# Side-chain choices in a minibinder against a bacterial tetratricopeptide repeat protein

The target, a bacterial tetratricopeptide repeat protein: MQNRIEVFEQMLAADPENTMVMFGLAKEYEKAGEHAKVVAMLEGYLAKADDEGNAYGTLAQAYLATGQREKAIEAYTKGIEVAMAHGHPSMANEYRMTLDLDLS

The starting design, an 85-residue minibinder: SREASEAALRAIDSLISAAKKLLKDPKARPSKKDLEDFLKLLQDLKRFFEEADGKISPGSYPFMLALAEIQMAGFRTKKIAKAAQ

Predicted structure:
Amino acid sequence: MQNRIEVFEQMLAADPENTMVMFGLAKEYEKAGEHAKVVAMLEGYLAKADDEGNAYGTLAQAYLATGQREKAIEAYTKGIEVAMAHGHPSMANEYRMTLDLDLS
Amino acid sequence: SREASEAALRAIDSLISAAKKLLKDPKARPSKKDLEDFLKLLQDLKRFFEEADGKISPGSYPFMLALAEIQMAGFRTKKIAKAAQ
Repeated sequence: MQNRIEVFEQMLAADPENTMVMFGLAKEYEKAGEHAKVVAMLEGYLAKADDEGNAYGTLAQAYLATGQREKAIEAYTKGIEVAMAHGHPSMANEYRMTLDLDLS
Repeated sequence: SREASEAALRAIDSLISAAKKLLKDPKARPSKKDLEDFLKLLQDLKRFFEEADGKISPGSYPFMLALAEIQMAGFRTKKIAKAAQ
């Protein structure tokens, strides 16, 4: 069968508004080390989907991997806000700890 | 929610039925082994949503990944069925 990235890319080309495919593809790019593609995909995803905080952590790490420290801090900070608003205090705490320990 | 989980289960059951039909088709591609592995994936997804039973938020990370897997599986099943024509 085709590799997973190729399949998700074909699916997204056929349905560019499919946020679930965007999310799945971003995770595949992350596994493949394609960090710039993670950033592009998750920025598009967050513009269209009502994420409960999960994507912000992945996006922040991709920003760090591409040298975008200030944007990573912004993504973690927004992730805390969104996670708390959706009742996910453990997720928010993880993001807060990463800000405190690694990004000062 | 239960509604999202029930919709996912209906989609998975339809895909399992399609995969089993393809296993019986001597003209089907991919190989029998690949179809058996695919069927196992669908059964694992089914188990995930059955165990969720409304206890896992639709916006949670595991639920979102499982939904993406269903869409991938559906896309692949359609391509396999089309290639078998």

The target site is mostly helical. Val7, Phe8 and Met11 form one hydrophobic patch, and Met20 and Phe23 another. Polar residues include Arg4, Gln10, Asn18, Lys27 and Asn54, while Met1 and Glu52 lie in loops.

The binder engages mainly through helix 3. Its Met72 and Phe75 cover the first patch, its Tyr61, Met64, Leu65 and Leu67 cover the second, and its Glu69 forms a salt bridge with target Arg4.

All structures and binding effects here are computed rather than measured, and may be mistaken. Each mutant is made from and compared with the current lead, initially the starting design.

## 1. Valine in place of Met72

The modelled interface deteriorates with this helix 3 mutation. Methionine lies against target Arg4, Val7 and Phe8, whereas the valine mutant cannot be placed reliably. Valine is probably too short to fill that space, and its branched shape suits helices less well.

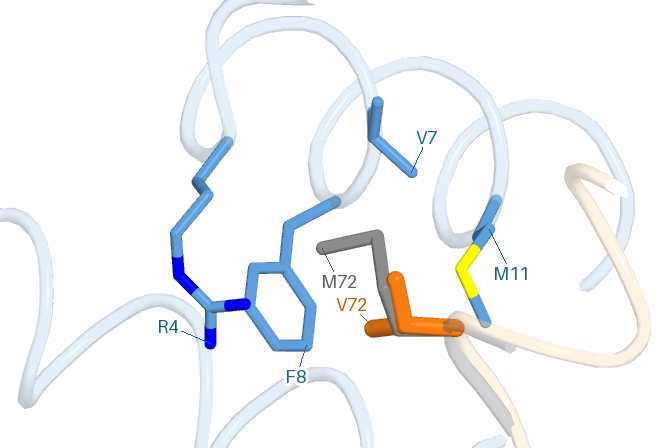
Valine (orange) in place of binder Met72 (gray), with target Arg4, Val7, Phe8 and Met11 (blue). In every panel, a dashed line is a polar contact in that particular model; some don't hold up in repeat predictions, and the text doesn't count them.

## 2. Asparagine in place of Gly59

This loop mutant performs about as well as the current lead in silico, so glycine stays. A backbone hydrogen bond to target Asn54 gives way to hydrogen bonding and packing with target Glu52, and binder Ala68 meets target Phe8. The exchange appears roughly even.

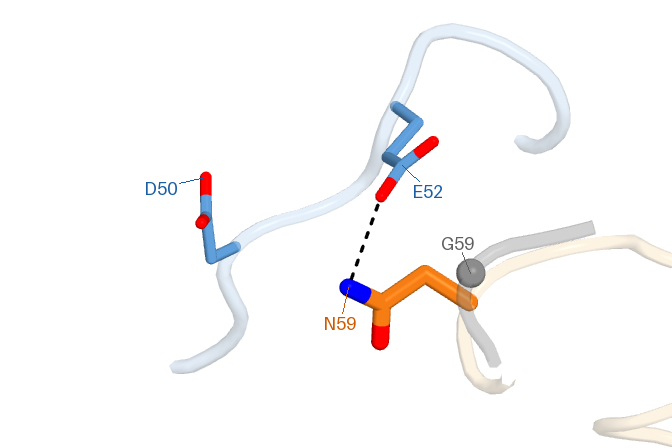
Asparagine in place of binder Gly59, with target Asp50 and Glu52.

## 3. Serine in place of Met72

In silico, serine underperforms by a wide margin. Where methionine covered target Arg4, Val7 and Phe8, no dependable arrangement emerges. A small polar side chain would presumably leave this hydrophobic patch unfilled.

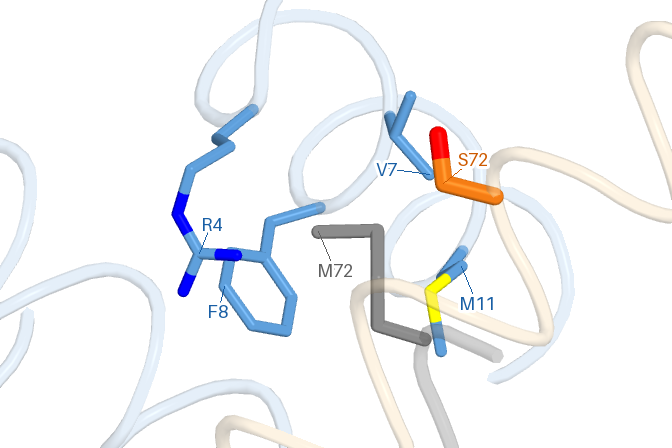
Serine in place of binder Met72, laid onto the current lead's pose, with target Arg4, Val7, Phe8 and Met11.

## 4. Tryptophan in place of Phe38

The modelled interface is essentially unchanged, and the mutation is not kept. From helix 2, phenylalanine only grazes target Met1. Tryptophan finds no consistent partner, and binder Arg76 loses its packing against that methionine, so the larger ring seems to add nothing.

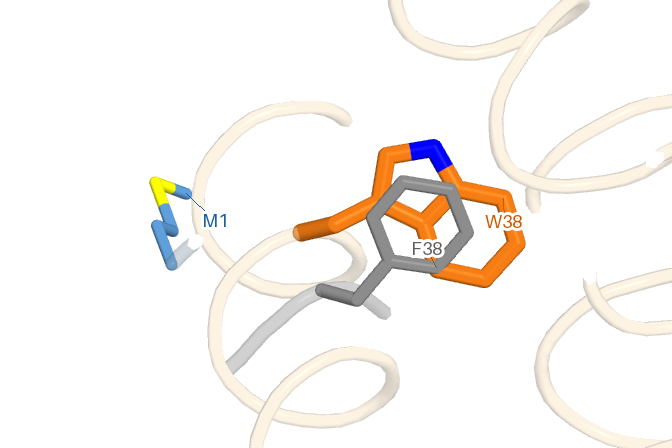
Tryptophan in place of binder Phe38, with target Met1.

## 5. Aspartate in place of Met72

With aspartate, the modelled interface deteriorates sharply. Pairing with target Arg4 might look plausible, but the mutant has no trustworthy docked position. Burying a charge against target Val7 and Phe8, while giving up methionine's packing, probably costs more than a salt bridge could repay.

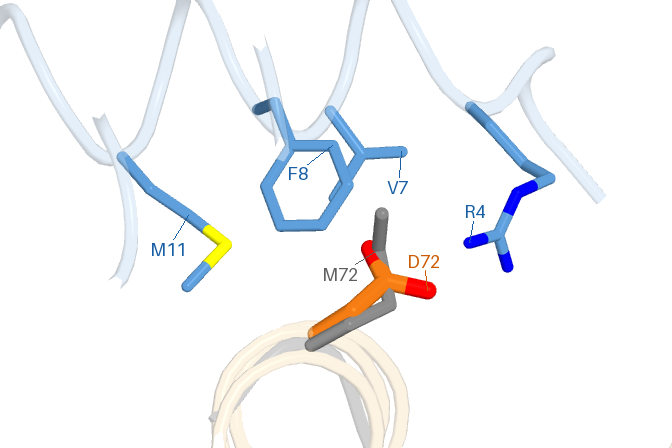
Aspartate in place of binder Met72, laid onto the current lead's pose, with target Arg4, Val7, Phe8 and Met11.

## 6. Glutamate in place of Arg76

Reversing this helix 3 charge makes little difference in silico, and the current lead stands. Glutamate keeps the packing against target Met1 and Val7 but loses the hydrogen bond to the target's Gln2 backbone, while binder Ala68 meets target Phe8. Neither that bond nor the positive charge appears essential.

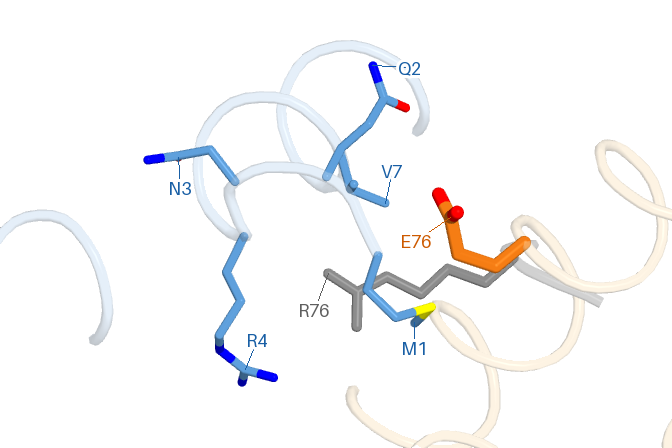
Glutamate in place of binder Arg76, with target Met1, Gln2, Arg4 and Val7.

## 7. Arginine in place of Leu65

This helix 3 mutant greatly underperforms in silico. Leucine rests on target Phe23, but with arginine the binder's placement becomes uncertain. Lost hydrophobic packing and a positive charge near target Lys27 are likely causes.

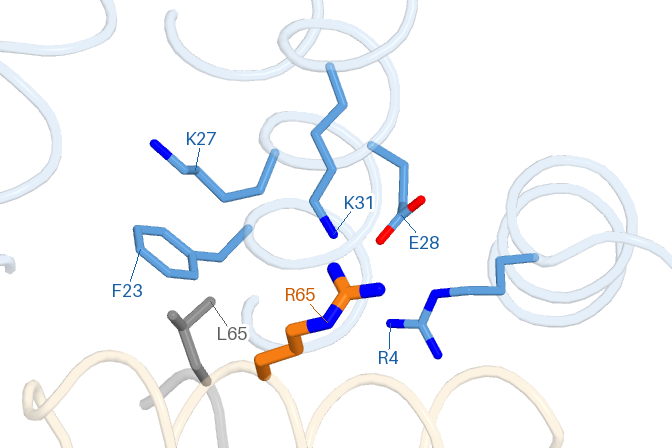
Arginine in place of binder Leu65, laid onto the current lead's pose, with target Arg4, Phe23, Lys27, Glu28 and Lys31.

## 8. Alanine in place of Phe75

The modelled interface deteriorates on removing this helix 3 ring. Phenylalanine spans target Val7, Gln10 and Met11, and without it no convincing complex is predicted. A methyl group probably cannot cover so broad a surface.

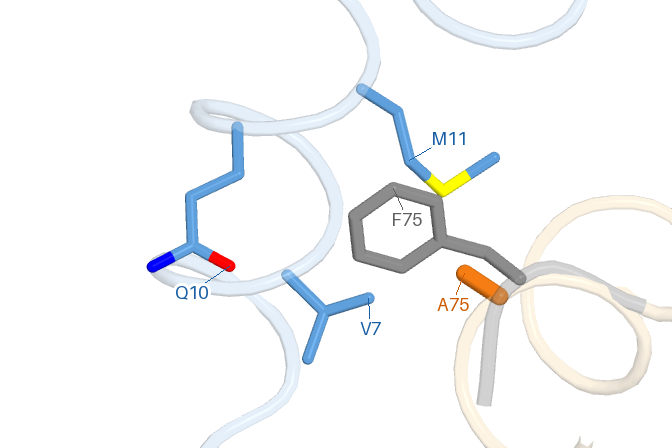
Alanine in place of binder Phe75, with target Val7, Gln10 and Met11.

## 9. Leucine in place of Arg76

Leucine outperforms arginine in silico, and this mutant becomes the current lead. Packing on target Met1 and Val7 persists without the bond to the target's Gln2 backbone. Binder Asp34 now hydrogen-bonds to the backbone of target Met1, binder Phe38 packs against that residue, and binder Ala68 meets target Phe8. Since glutamate brought no gain, a nonpolar side chain seems to suit these neighbours better than either charge.

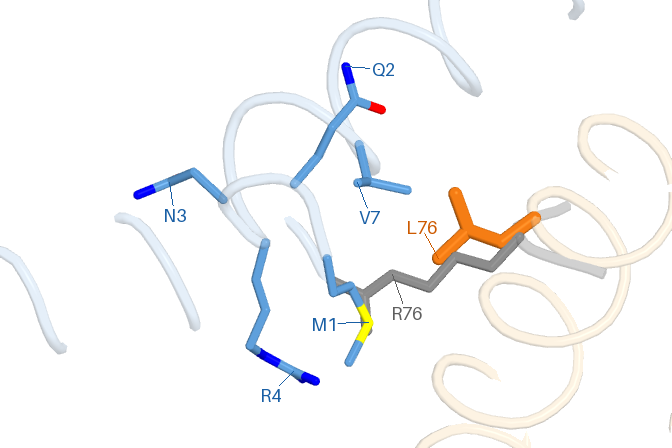
Leucine in place of binder Arg76, with target Met1, Gln2, Arg4 and Val7.

## 10. Glutamate in place of Tyr61

The modelled interface improves, and the mutation is carried forward. Early in helix 3, tyrosine lies against target Phe23 and Lys27. Glutamate still touches the phenylalanine and forms a salt bridge with the lysine, suggesting that complementary charge is worth more here than an aromatic ring.

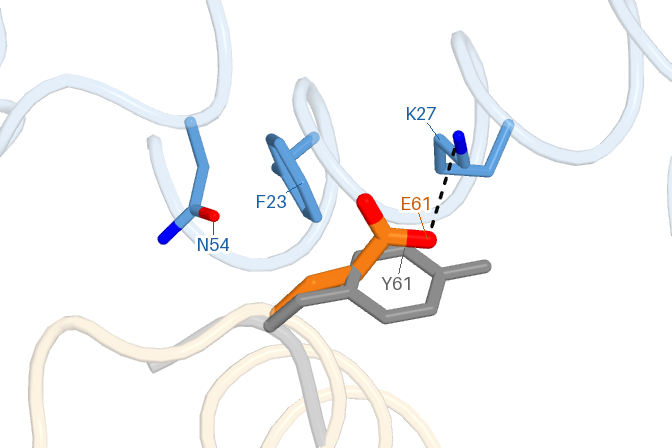
Glutamate in place of binder Tyr61, with target Phe23, Lys27 and Asn54.

## 11. Valine in place of Leu67

This helix 3 mutant outperforms the current lead in silico and replaces it. Both side chains contact target Met20, but binder Glu61 now also packs against target Asn54. The smaller residue may let the helix settle more snugly.

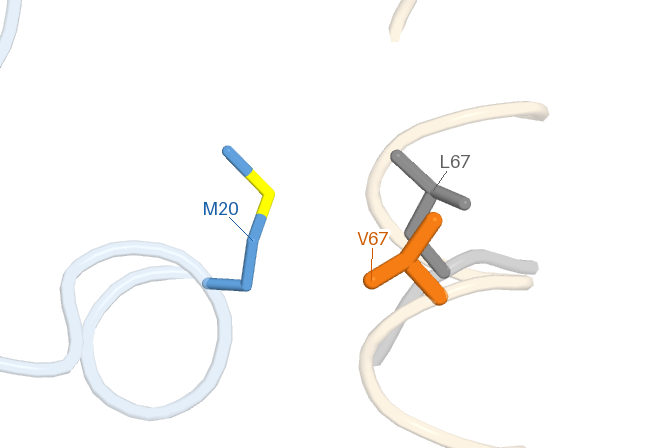
Valine in place of binder Leu67, with target Met20.

## 12. Asparagine in place of Lys79

The modelled interface holds level, and lysine stays. Late in helix 3, lysine hydrogen-bonds to target Gln10, whereas asparagine makes no lasting contact. That bond seems to contribute little, perhaps because water competes for it at the rim.

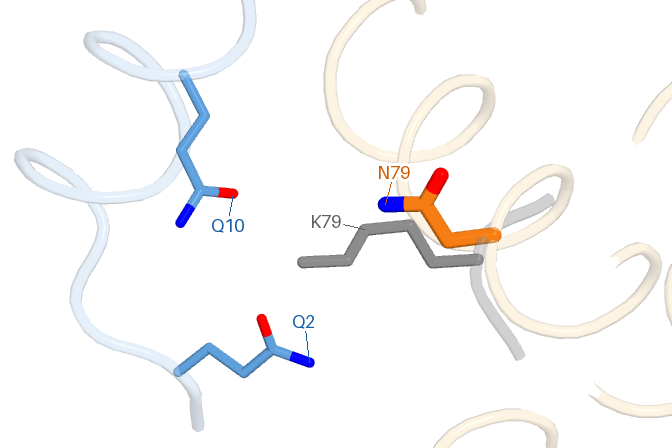
Asparagine in place of binder Lys79, with target Gln2 and Gln10.

## 13. Serine in place of Gly59

Serine roughly matches glycine in silico and is not adopted. It preserves the loop's backbone hydrogen bond to target Asn54 and adds hydrogen bonding and packing with target Glu52. As with asparagine, reaching that glutamate brings no evident benefit.

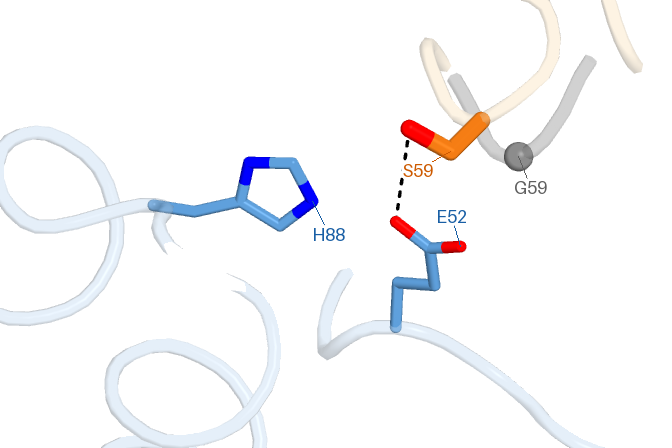
Serine in place of binder Gly59, with target Glu52 and His88.

## 14. Tyrosine in place of Phe75

The two rings perform alike in silico, so phenylalanine remains. Tyrosine covers the same target residues, Val7, Gln10 and Met11, although binder Lys79 loses its bond to the glutamine. The shared ring appears to be what matters.

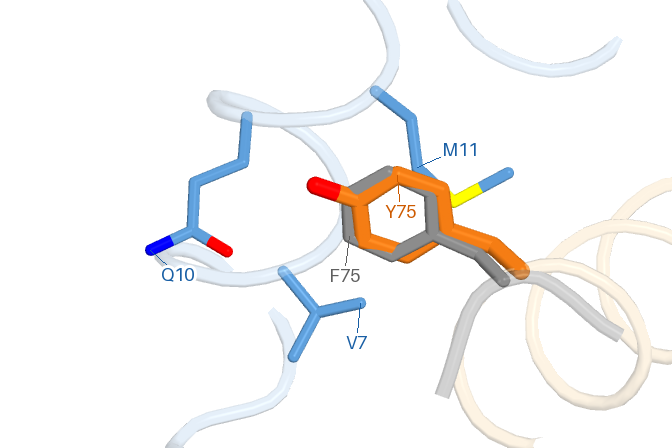
Tyrosine in place of binder Phe75, with target Val7, Gln10 and Met11.

## 15. Histidine in place of Glu61

Histidine underperforms in silico. Packing against target Phe23 and Asn54 survives, but the salt bridge to target Lys27 disappears. A new hydrogen bond from binder Ser57 to target Glu52 apparently cannot compensate, which supports a role for negative charge at position 61.

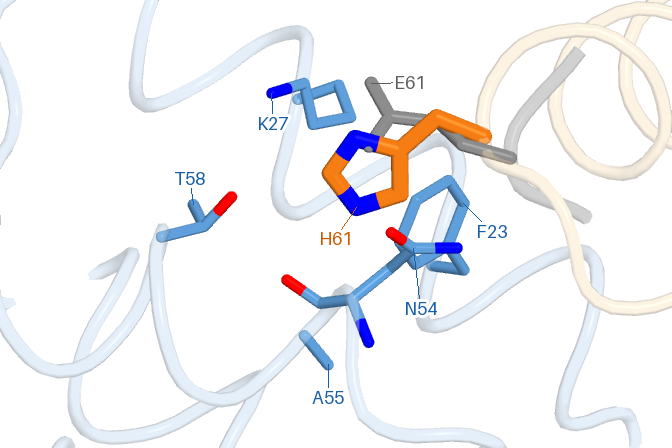
Histidine in place of binder Glu61, with target Phe23, Lys27 and Asn54.

## 16. Leucine in place of Met72

The modelled interface deteriorates. In the current lead, methionine touches target Arg4, Val7, Phe8 and Met11, and leucine retains all but the arginine. Hydrophobicity alone seems insufficient without methionine's flexible reach.

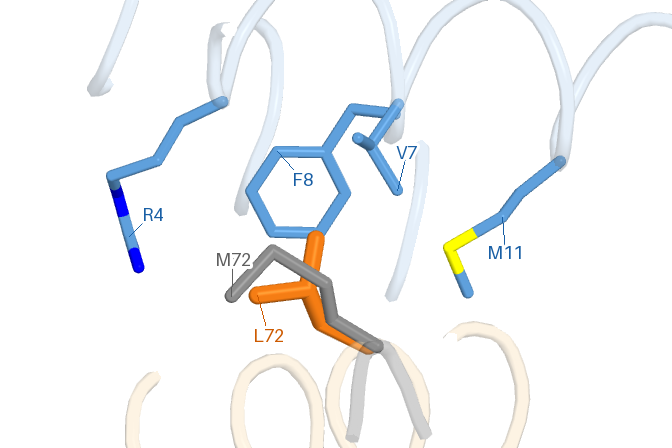
Leucine in place of binder Met72, with target Arg4, Val7, Phe8 and Met11.

## 17. Phenylalanine in place of Met64

In silico, this helix 3 mutant underperforms severely. Both residues lie against target Met20 and Phe23, and binder Leu76 even regains a lapsed contact with target Met1. The contacts do not explain the loss, though a rigid ring may fit poorly where methionine can bend.

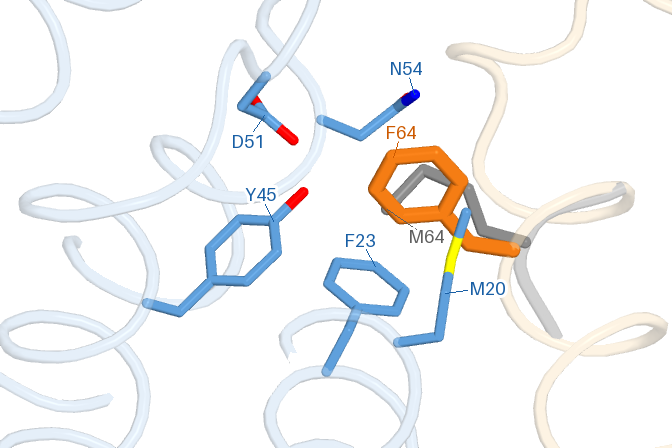
Phenylalanine in place of binder Met64, with target Met20, Phe23, Tyr45, Asp51 and Asn54.

## 18. Isoleucine in place of Phe38

With isoleucine the modelled interface improves, and the mutation is kept. Phenylalanine has no persistent target contact in the current lead, and isoleucine only brushes target Met1. However, binder Asp37 and Leu76 gain packing against that methionine. The benefit may be indirect, with isoleucine leaving room that an aromatic ring does not.

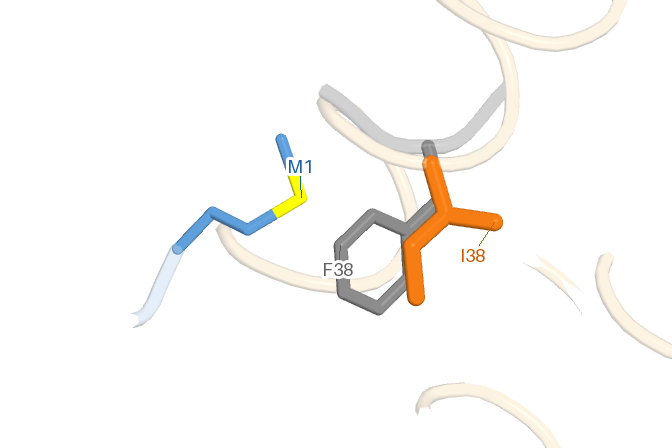
Isoleucine in place of binder Phe38, with target Met1.

## The final design and what the target wants

The best design of the series: SREASEAALRAIDSLISAAKKLLKDPKARPSKKDLEDILKLLQDLKRFFEEADGKISPGSEPFMLAVAEIQMAGFLTKKIAKAAQ

It carries isoleucine in place of Phe38, glutamate in place of Tyr61, valine in place of Leu67 and leucine in place of Arg76. It far outperforms the starting design in silico, and its interface is predicted with confidence.

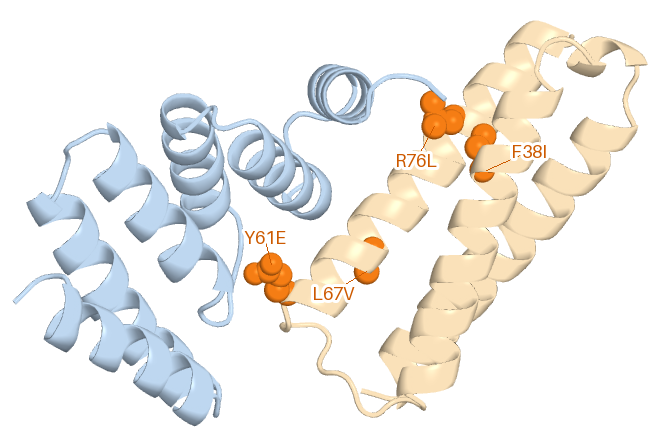
The final complex, with the target pale blue, the binder pale orange and side chains that differ from the start as orange spheres.

The predictions favor a hydrophobic face on binder helix 3, carried by Met64, Leu65, Met72 and Phe75. They prefer flexible methionine at 64 and 72, leucine at 65 against target Phe23, and either phenylalanine or tyrosine at 75. Around this core, they favor glutamate at 61 to pair with target Lys27, and aliphatic side chains elsewhere: valine at 67 beside target Met20, with leucine at 76 and isoleucine at 38 near target Met1.

Polar contacts from binder positions 59 and 79 make little predicted difference. The changes to avoid, by the same predictions, are shorter or polar side chains at 72, phenylalanine at 64, arginine at 65, and loss of the ring at 75 or the negative charge at 61.